Designing a minibinder against a Clostridium MazG domain

This site posed the problem of covering an oily patch without offending the charges around it. The target was the Clostridium NTP pyrophosphohydrolase MazG putative catalytic core domain-containing protein, and its helical face mixed aromatic and aliphatic side chains with acids and bases. All structures and outcomes here were computed, and none was measured.

Target sequence: MELYKVYVSYKELNKEYVEYIEGILDKKIQDNSDIKITEKLNKFKNAFEELKVKSDEIDIDEKDKENLKDLQYLIVDAIFISYDLINFYTNNHIERFKMRITNYINKIRRVEHNLI

Starting 74-residue binder: SKEIKATIATLKGIKSTLIDIAEALLKAKKALGGKFNEILETLNGIVSDLVEIVQALIHTLTKIEKALEKAENN

Here is the predicted structure of the unmutated complex.
């Protein structure tokens, strides 16, 4: 039950996240002047960090340990990119910022393809 | 076969260790407050690539093992 709830929350949050950062690529930004990007990335980061805490609190059955570990990795990955994007954007490393977004989106597509 | 199943179990252990390393890298990133961002990003990228490789190996060997079991149960 708890594992399923955290997993669904992750899927919903990550869908919103991917749509948001993909939208940034469409805007063709050239500098770090949009403070709302930094604010929104921090909100996503904090939401993923809350999910990670919840995932750490699950009293998991042995049969579900592997699935929990996979979910925790996905959450960790989302937190990591959020730190990287905030860093690249605030330091005006715009091409690295865009590349990191593209690489994450491609990774998520591979994960969905390989899991089915 | 027994050898393929044992290899799959070993790869799953390696994957679990790589995930633990990813969590440790994230904890280090938080604790260092932005210091060493470039090296931590690079290390995370390496770990991420390794997780994907190991998962692909697990996936492929699992399919092979299942196909061998079907052939043996004729």
């Amino acid at each position: 039950m708890e594992l399923y709830k955290v997993y669904v929350s992750y899927k919903e949050l990550n869908k919103e996240y991917v749509e948001y950062i993909e939208g940034i690529l469409d805007k063709k930004i050239q500098d770090n002047s949009d403070i709302k990007i930094t604010e929104k990335l921090n909100k996503f980061k904090n939401a993923f960090e809350e999910l990670k805490v919840k995932s750490d609190e699950i009293d998991i059955d042995e049969k579900d340990k592997e699935n929990l570990k996979d979910l925790q990795y996905l959450i960790v990955d989302a937190i990591f990119i959020s730190y990287d994007l905030i860093n690249f954007y605030t330091n005006n490393h715009i091409e690295r910022f865009k590349m990191r977004i593209t690489n994450y989106i491609n990774k998520i597509r591979r994960v969905e393809h390989n899991l089915i | 076969s027994k050898e393929i199943k044992a290899t799959i179990a070993t790869l799953k252990g390696i994957k679990s260790t790589l995930i633990d390393i990813a969590e440790a890298l994230l904890k280090a990133k938080k604790a260092l407050g932005g210091k060493f961002n470039e090296i931590l990003e690079t290390l995370n990228g390496i770990v991420s690539d390794l997780v994907e490789i190991v998962q692909a190996l697990i996936h492929t060997l699992t399919k092979i093992e299942k196909a061998l079991e079907k052939a043996e149960n004729n």

The binder's first helix ran across the target's K69, Y73, V76, F80 and Y83, while its second reached N87, F88, R96, K107 and R110. Each round mutated the current lead, initially this starting design, and was compared with it. Below, mutated residues always belong to the binder, and the partners they touch belong to the target.

Round 1. N44→Q, V51→A and Q55→N all fell in helix 2, where N44 lay against F80, V51 lay against Y73, and Q55 had no steady partner. Placed in the current lead, they shifted predicted binding very unfavorably. Q44 kept F80 and added a hydrogen bond to D77, but A51 no longer reached Y73. Uncovering that ring may have cost more than the new bond repaid.

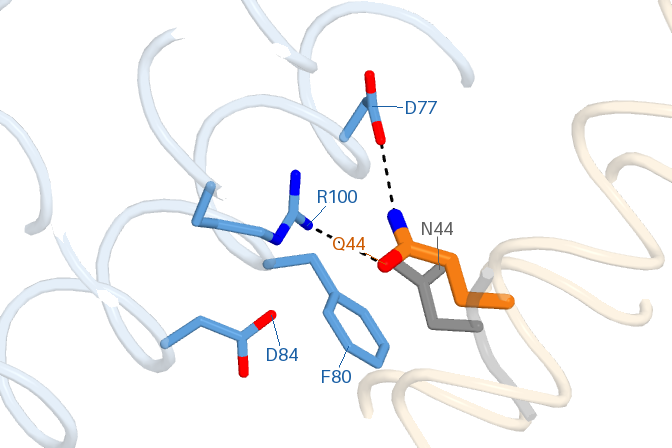
N44→Q near the target's D77, F80 and D84, with the old side chain gray, the new one orange and target residues blue. Here and below, any dashes link polar atoms that lie close in one sampled model; the text follows the consensus of the predictions, so the two can differ.

Round 2. E23→R, L26→Y and E52→P replaced two acids, paired with K52 and R110 respectively, and a leucine nestled among V76, I79, F80 and Y83. With these mutations, the binder was predicted to grip worse. Both salt bridges vanished, and R23 sat near the like-charged K69. Y26 hydrogen-bonded to E49 but left F80 and Y83. Any of these could have hurt, as could proline's strain on helix 2.

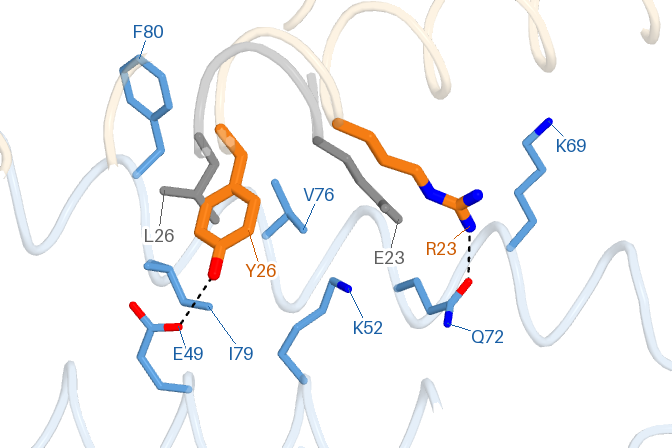
L26→Y and E23→R beside the target's K52, K69, V76, I79 and F80.

Round 3. K5→E reversed a charge early in helix 1, at a residue with no steady target contact. In a word, the prediction was neutral. The glutamate found no partner either, which probably explained the indifference, and the lead kept K5.

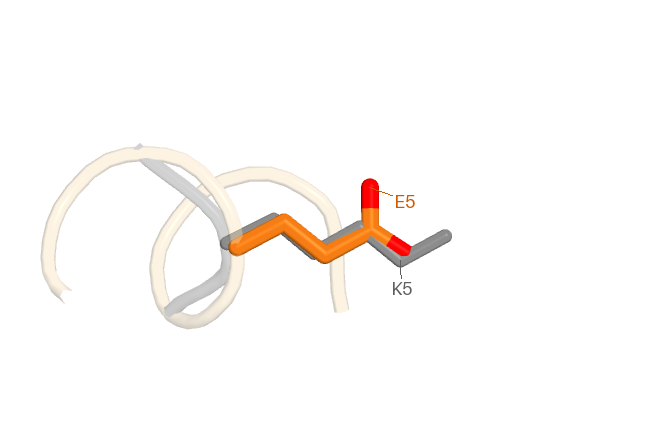
K5→E, with no target residue near enough to draw.

Round 4. K15→F, E23→I and E52→N removed the side chains that formed salt bridges with D70, K52 and R110, respectively. Per the model, they probably impaired recognition severely. F15 and I23 still touched D70 and K52, while N52 only grazed K107 and R110. Neutral contact was apparently a poor substitute for complementary charge.

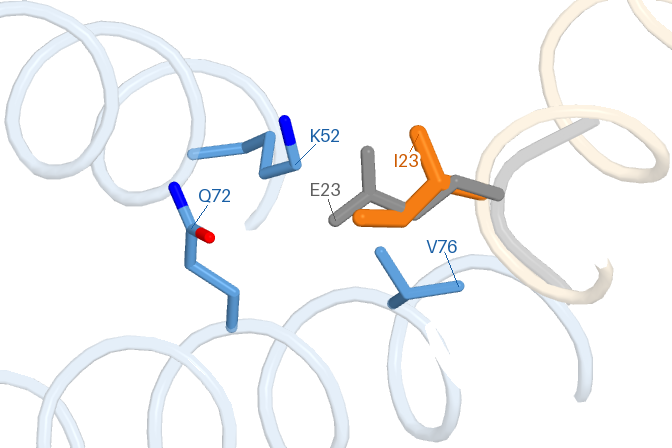
E23→I near the target's K52, Q72 and V76.

Round 5. I19→V, K29→V and N37→T came next. I19 rested on K69 and Y73, K29 lay across F80 and Y83 while pairing with D84, and N37 hydrogen-bonded to N87. The thing to know is that the trio weakened the predicted interaction. The packing partners survived, but the D84 salt bridge and N87 hydrogen bond did not. Valine could imitate lysine's greasy stem but not its charged tip, which may have mattered.

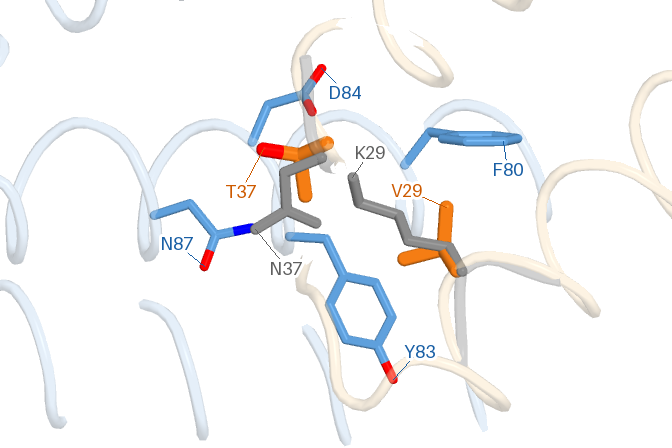
K29→V and N37→T with the target's F80, Y83, D84 and N87.

Round 6. S16→Y, L26→W and N44→L altered the serine bonded to K69, the leucine in the hydrophobic patch and the asparagine on F80. In the current lead, they moved predicted binding sharply for the worse. Y16 gained a hydrogen bond to D70 and L44 kept F80, but W26 traded Y83 for K52, and the binder's L25 came off F80. I suspect the larger rings disturbed the seating of helix 1.

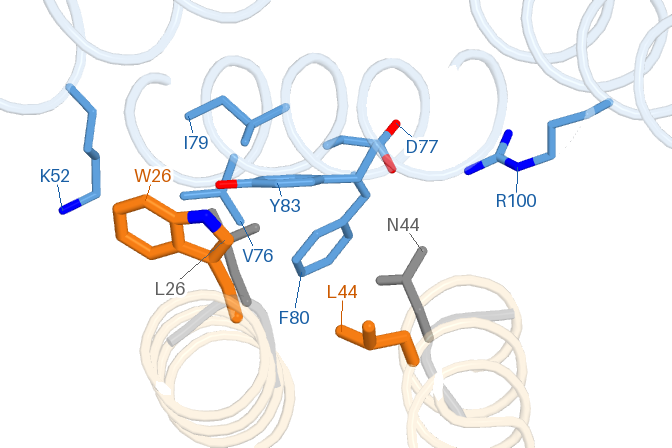
L26→W and N44→L around the target's V76, I79, F80 and Y83.

Round 7. S16→Y returned alongside E41→N and S48→F. The serines had hydrogen-bonded to K69 and K107, while E41 touched F88, paired with R96 and lay close to D84. This binder was expected to grip far worse. No reliable placement on the target emerged, so its contacts could not be read. Two large rings in place of serines may simply not have fitted.

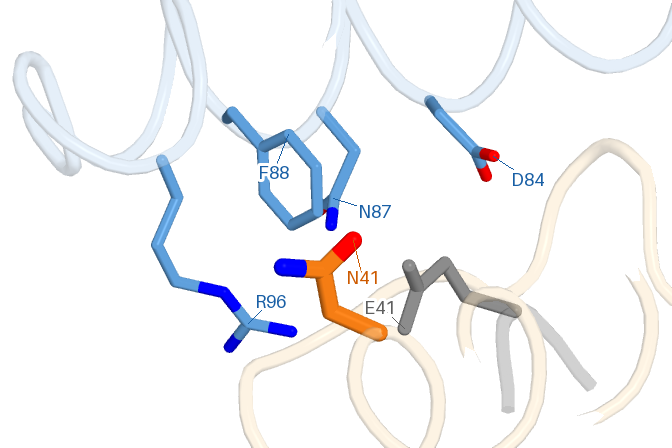
E41→N, laid onto the earlier design's pose, near the target's D84, N87, F88 and R96.

Round 8. L26→K, E41→D and E52→Y changed the leucine in the hydrophobic patch and the acids paired with R96 and R110. Summed up briefly, the prediction was much worse. The binder again lacked a trustworthy position. Putting a charge among nonpolar residues was a plausible cause, though it could not be separated from the other two mutations.

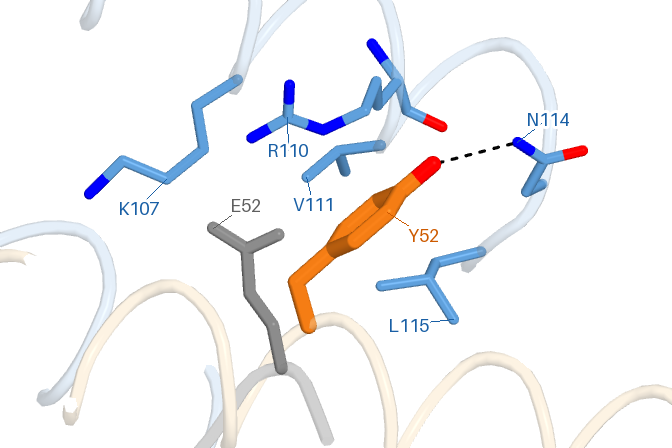
E52→Y with the target's K107, R110, V111, N114 and L115.

Round 9. L26→D, on its own, replaced the side chain spanning V76, I79, F80 and Y83. According to the model, it probably did great harm to recognition. Aspartate reached only V76, and the binder's L25 also lost F80. A short carboxylate is costly to strip of water and covers little surface, so I inferred that this patch needed a nonpolar partner of adequate reach.

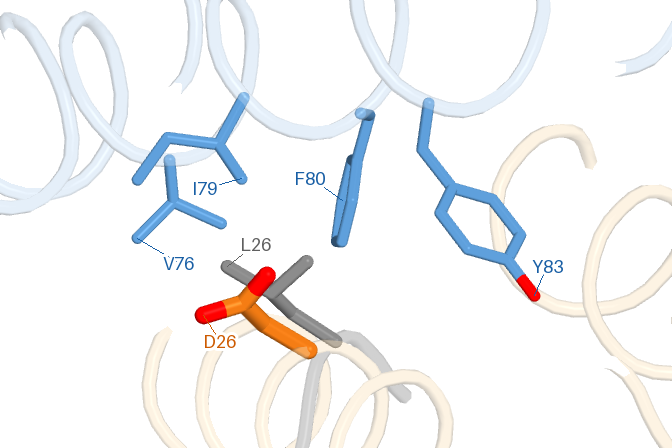
L26→D facing the target's V76, I79, F80 and Y83.

Round 10. N37→D turned the helix 2 amide that touched and hydrogen-bonded to N87 into an acid. It left the predicted interaction essentially alone. Aspartate, similar in shape and still a hydrogen-bond acceptor, preserved that bond, which probably sufficed. The mutation was not carried forward.

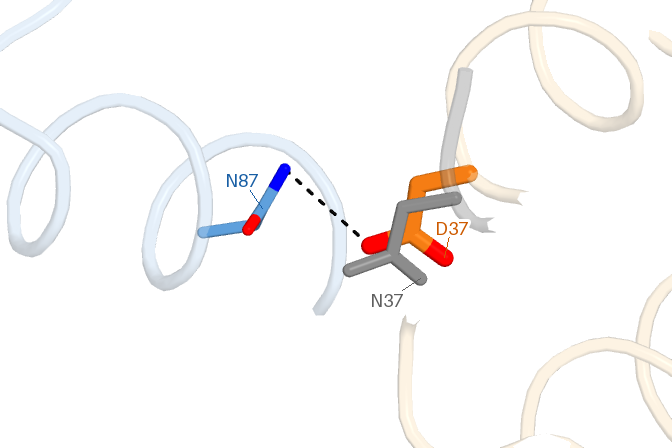
N37→D beside the target's N87.

Round 11. A22→S, E23→L and L25→G altered a stretch of helix 1 in which A22 met Y73, E23 met K52 and V76, and L25 met F80. Introduced into the current lead, they shifted computed binding strongly downward. S22 kept Y73, but L23 lost K52 and G25 hardly reached F80. Besides the missing salt bridge, glycine may have loosened the helix.

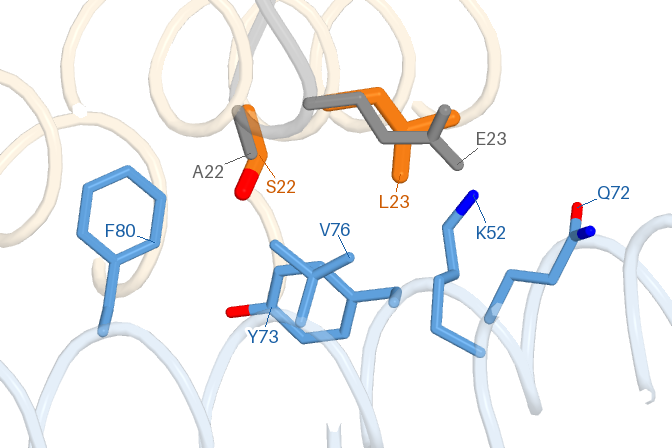
E23→L and A22→S near the target's K52, Y73, V76 and F80.

Round 12. E41→I replaced the helix 2 glutamate that touched F88 and paired with R96 while lying against the like-charged D84. With it, the binder was predicted to grip better, and this became the current lead. Isoleucine retained only F88. Relieving repulsion from D84 and offering the ring a nonpolar neighbor apparently outweighed the lost salt bridge. Asparagine had also removed this charge in round 7, but its companions obscured any effect.

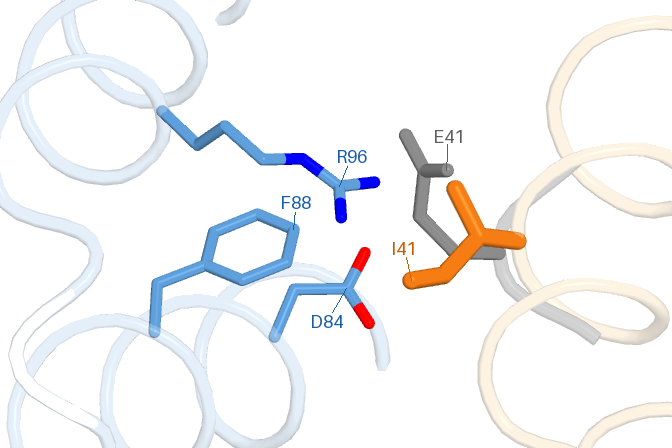
E41→I among the target's D84, F88 and R96.

Round 13. K29→R, K30→Y and E38→Q changed three residues that, in the current lead, formed salt bridges with D84, E49 and R96, respectively. Both lysines also touched Y83, and K29 touched F80. In a word, the forecast was worse. R29 held D84 but left F80, Y30 kept only Y83, and Q38 met R96 through a hydrogen bond alone. Losing the ion pairs at 30 and 38 was a likely contributor.

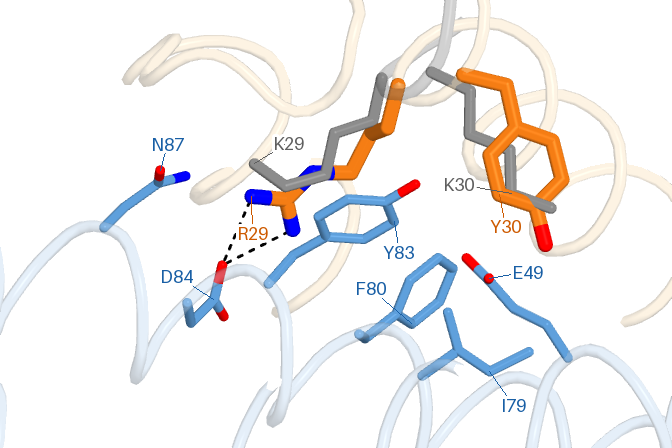
K29→R and K30→Y near the target's E49, F80, Y83 and D84.

Round 14. K12→I, L26→V and S48→H replaced the lysine paired with E66, the leucine in the hydrophobic patch and the serine bonded to K107. Per the model, they probably impaired recognition. H48 kept K107 and added Y73 and D77, but I12 could not form the salt bridge and V26 fell short of Y83. Those losses may have outweighed the histidine's gains.

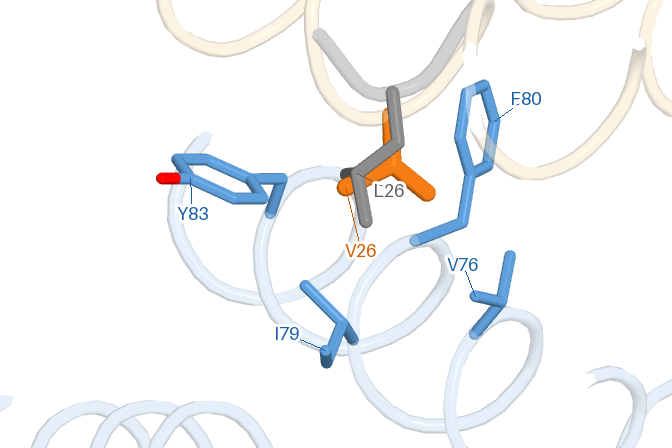
L26→V facing the target's V76, I79, F80 and Y83.

Round 15. T7→I, K29→R and N44→Y involved a threonine with no steady partner, the lysine spanning F80, Y83 and D84, and the asparagine on F80. Together they strengthened the predicted interaction, and all three joined I41 in the current lead. I7 stayed clear of the target. R29 kept both rings and the salt bridge while also lying against D84, and Y44 covered F80 and hydrogen-bonded to D77. Combining packing with a polar tip seemed to suit this mixed surface. No mutation could take sole credit, however: R29 had appeared in a losing design, as had a D77 bond from Q44.

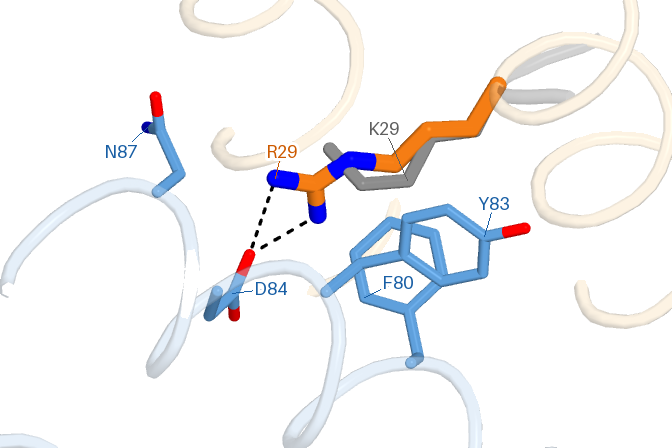
K29→R with the target's F80, Y83, D84 and N87.

Round 16. S16→E, I19→W and Y44→M replaced the serine bonded to K69, the isoleucine on K69 and Y73, and the tyrosine on D77 and F80. Placed in the current lead, they shifted predicted binding very unfavorably. E16 found no steady partner, M44 kept F80 but lost D77, and W19 spread onto D70. The two missing hydrogen bonds, or crowding by tryptophan, could have been responsible.

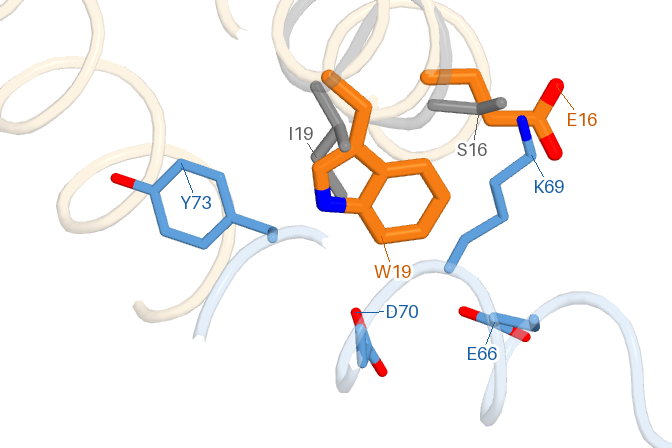
I19→W and S16→E near the target's E66, K69, D70 and Y73.

Round 17. A22→P, R29→D and E38→P changed the alanine on Y73, the arginine on F80, Y83 and D84, and the glutamate paired with R96. With these, the binder was expected to grip far worse. P22 still met Y73, but D29 only brushed Y83, P38 lost R96, and the binder's K12 came away from E66. An acid was probably unwelcome near D84, and a proline in each helix may have distorted the scaffold.

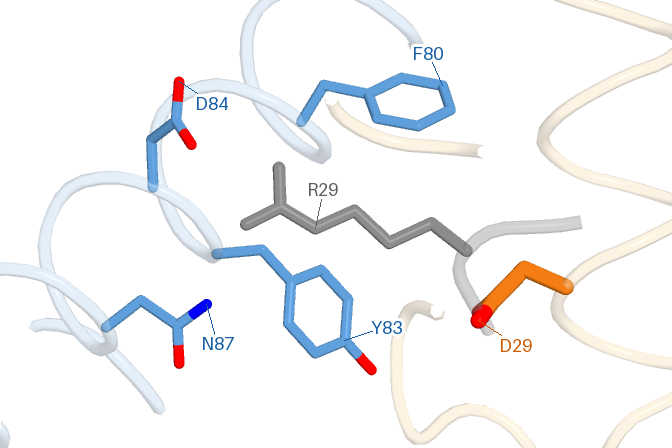
R29→D near the target's F80, Y83, D84 and N87.

The best design overall was that of round 15, carrying T7→I, K29→R, E41→I and N44→Y. It was predicted to bind far better than the starting design, with a confidently modelled interface.

Final sequence: SKEIKAIIATLKGIKSTLIDIAEALLKARKALGGKFNEILITLYGIVSDLVEIVQALIHTLTKIEKALEKAENN

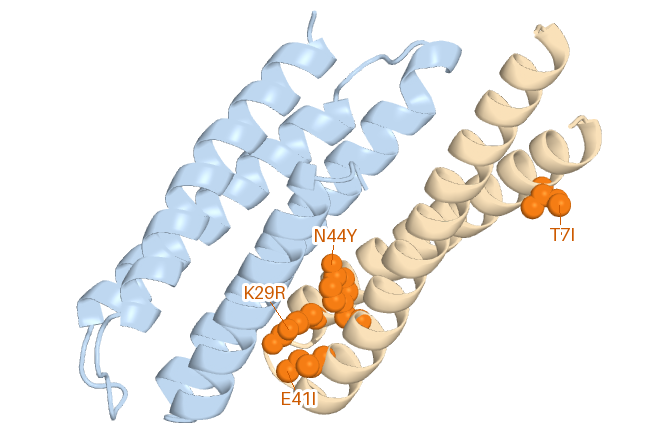
The whole final complex, with the target pale blue, the binder pale orange and side chains that differ from the start as orange spheres.

The predictions favored a nonpolar center with well-matched polar edges. Single mutations gave the firmest evidence, favoring leucine over aspartate at binder position 26, against the target's V76, I79, F80 and Y83, and isoleucine over glutamate at 41, beside its F88 and D84. The binder's I19, A22 and V51 covered the target's Y73. Its R29 and Y44 each joined packing against the target's F80 to a polar bond, with D84 and D77 respectively.

Around that center, the favored design kept binder bases at 12 and 15 for the target's E66 and D70, and acids at 20, 23, 38 and 52 for its K69, K52, R96 and R110. Small serines at 16 and 48 supplied hydrogen bonds, whereas positions 5 and 37 tolerated acids. The predictions argued against a charge in the hydrophobic patch and an acid beside the target's D84. Less certainly, since these changes came in groups, they disfavored breaking the outer salt bridges, bulky rings at 16, 19 or 26, and proline or glycine within the helices.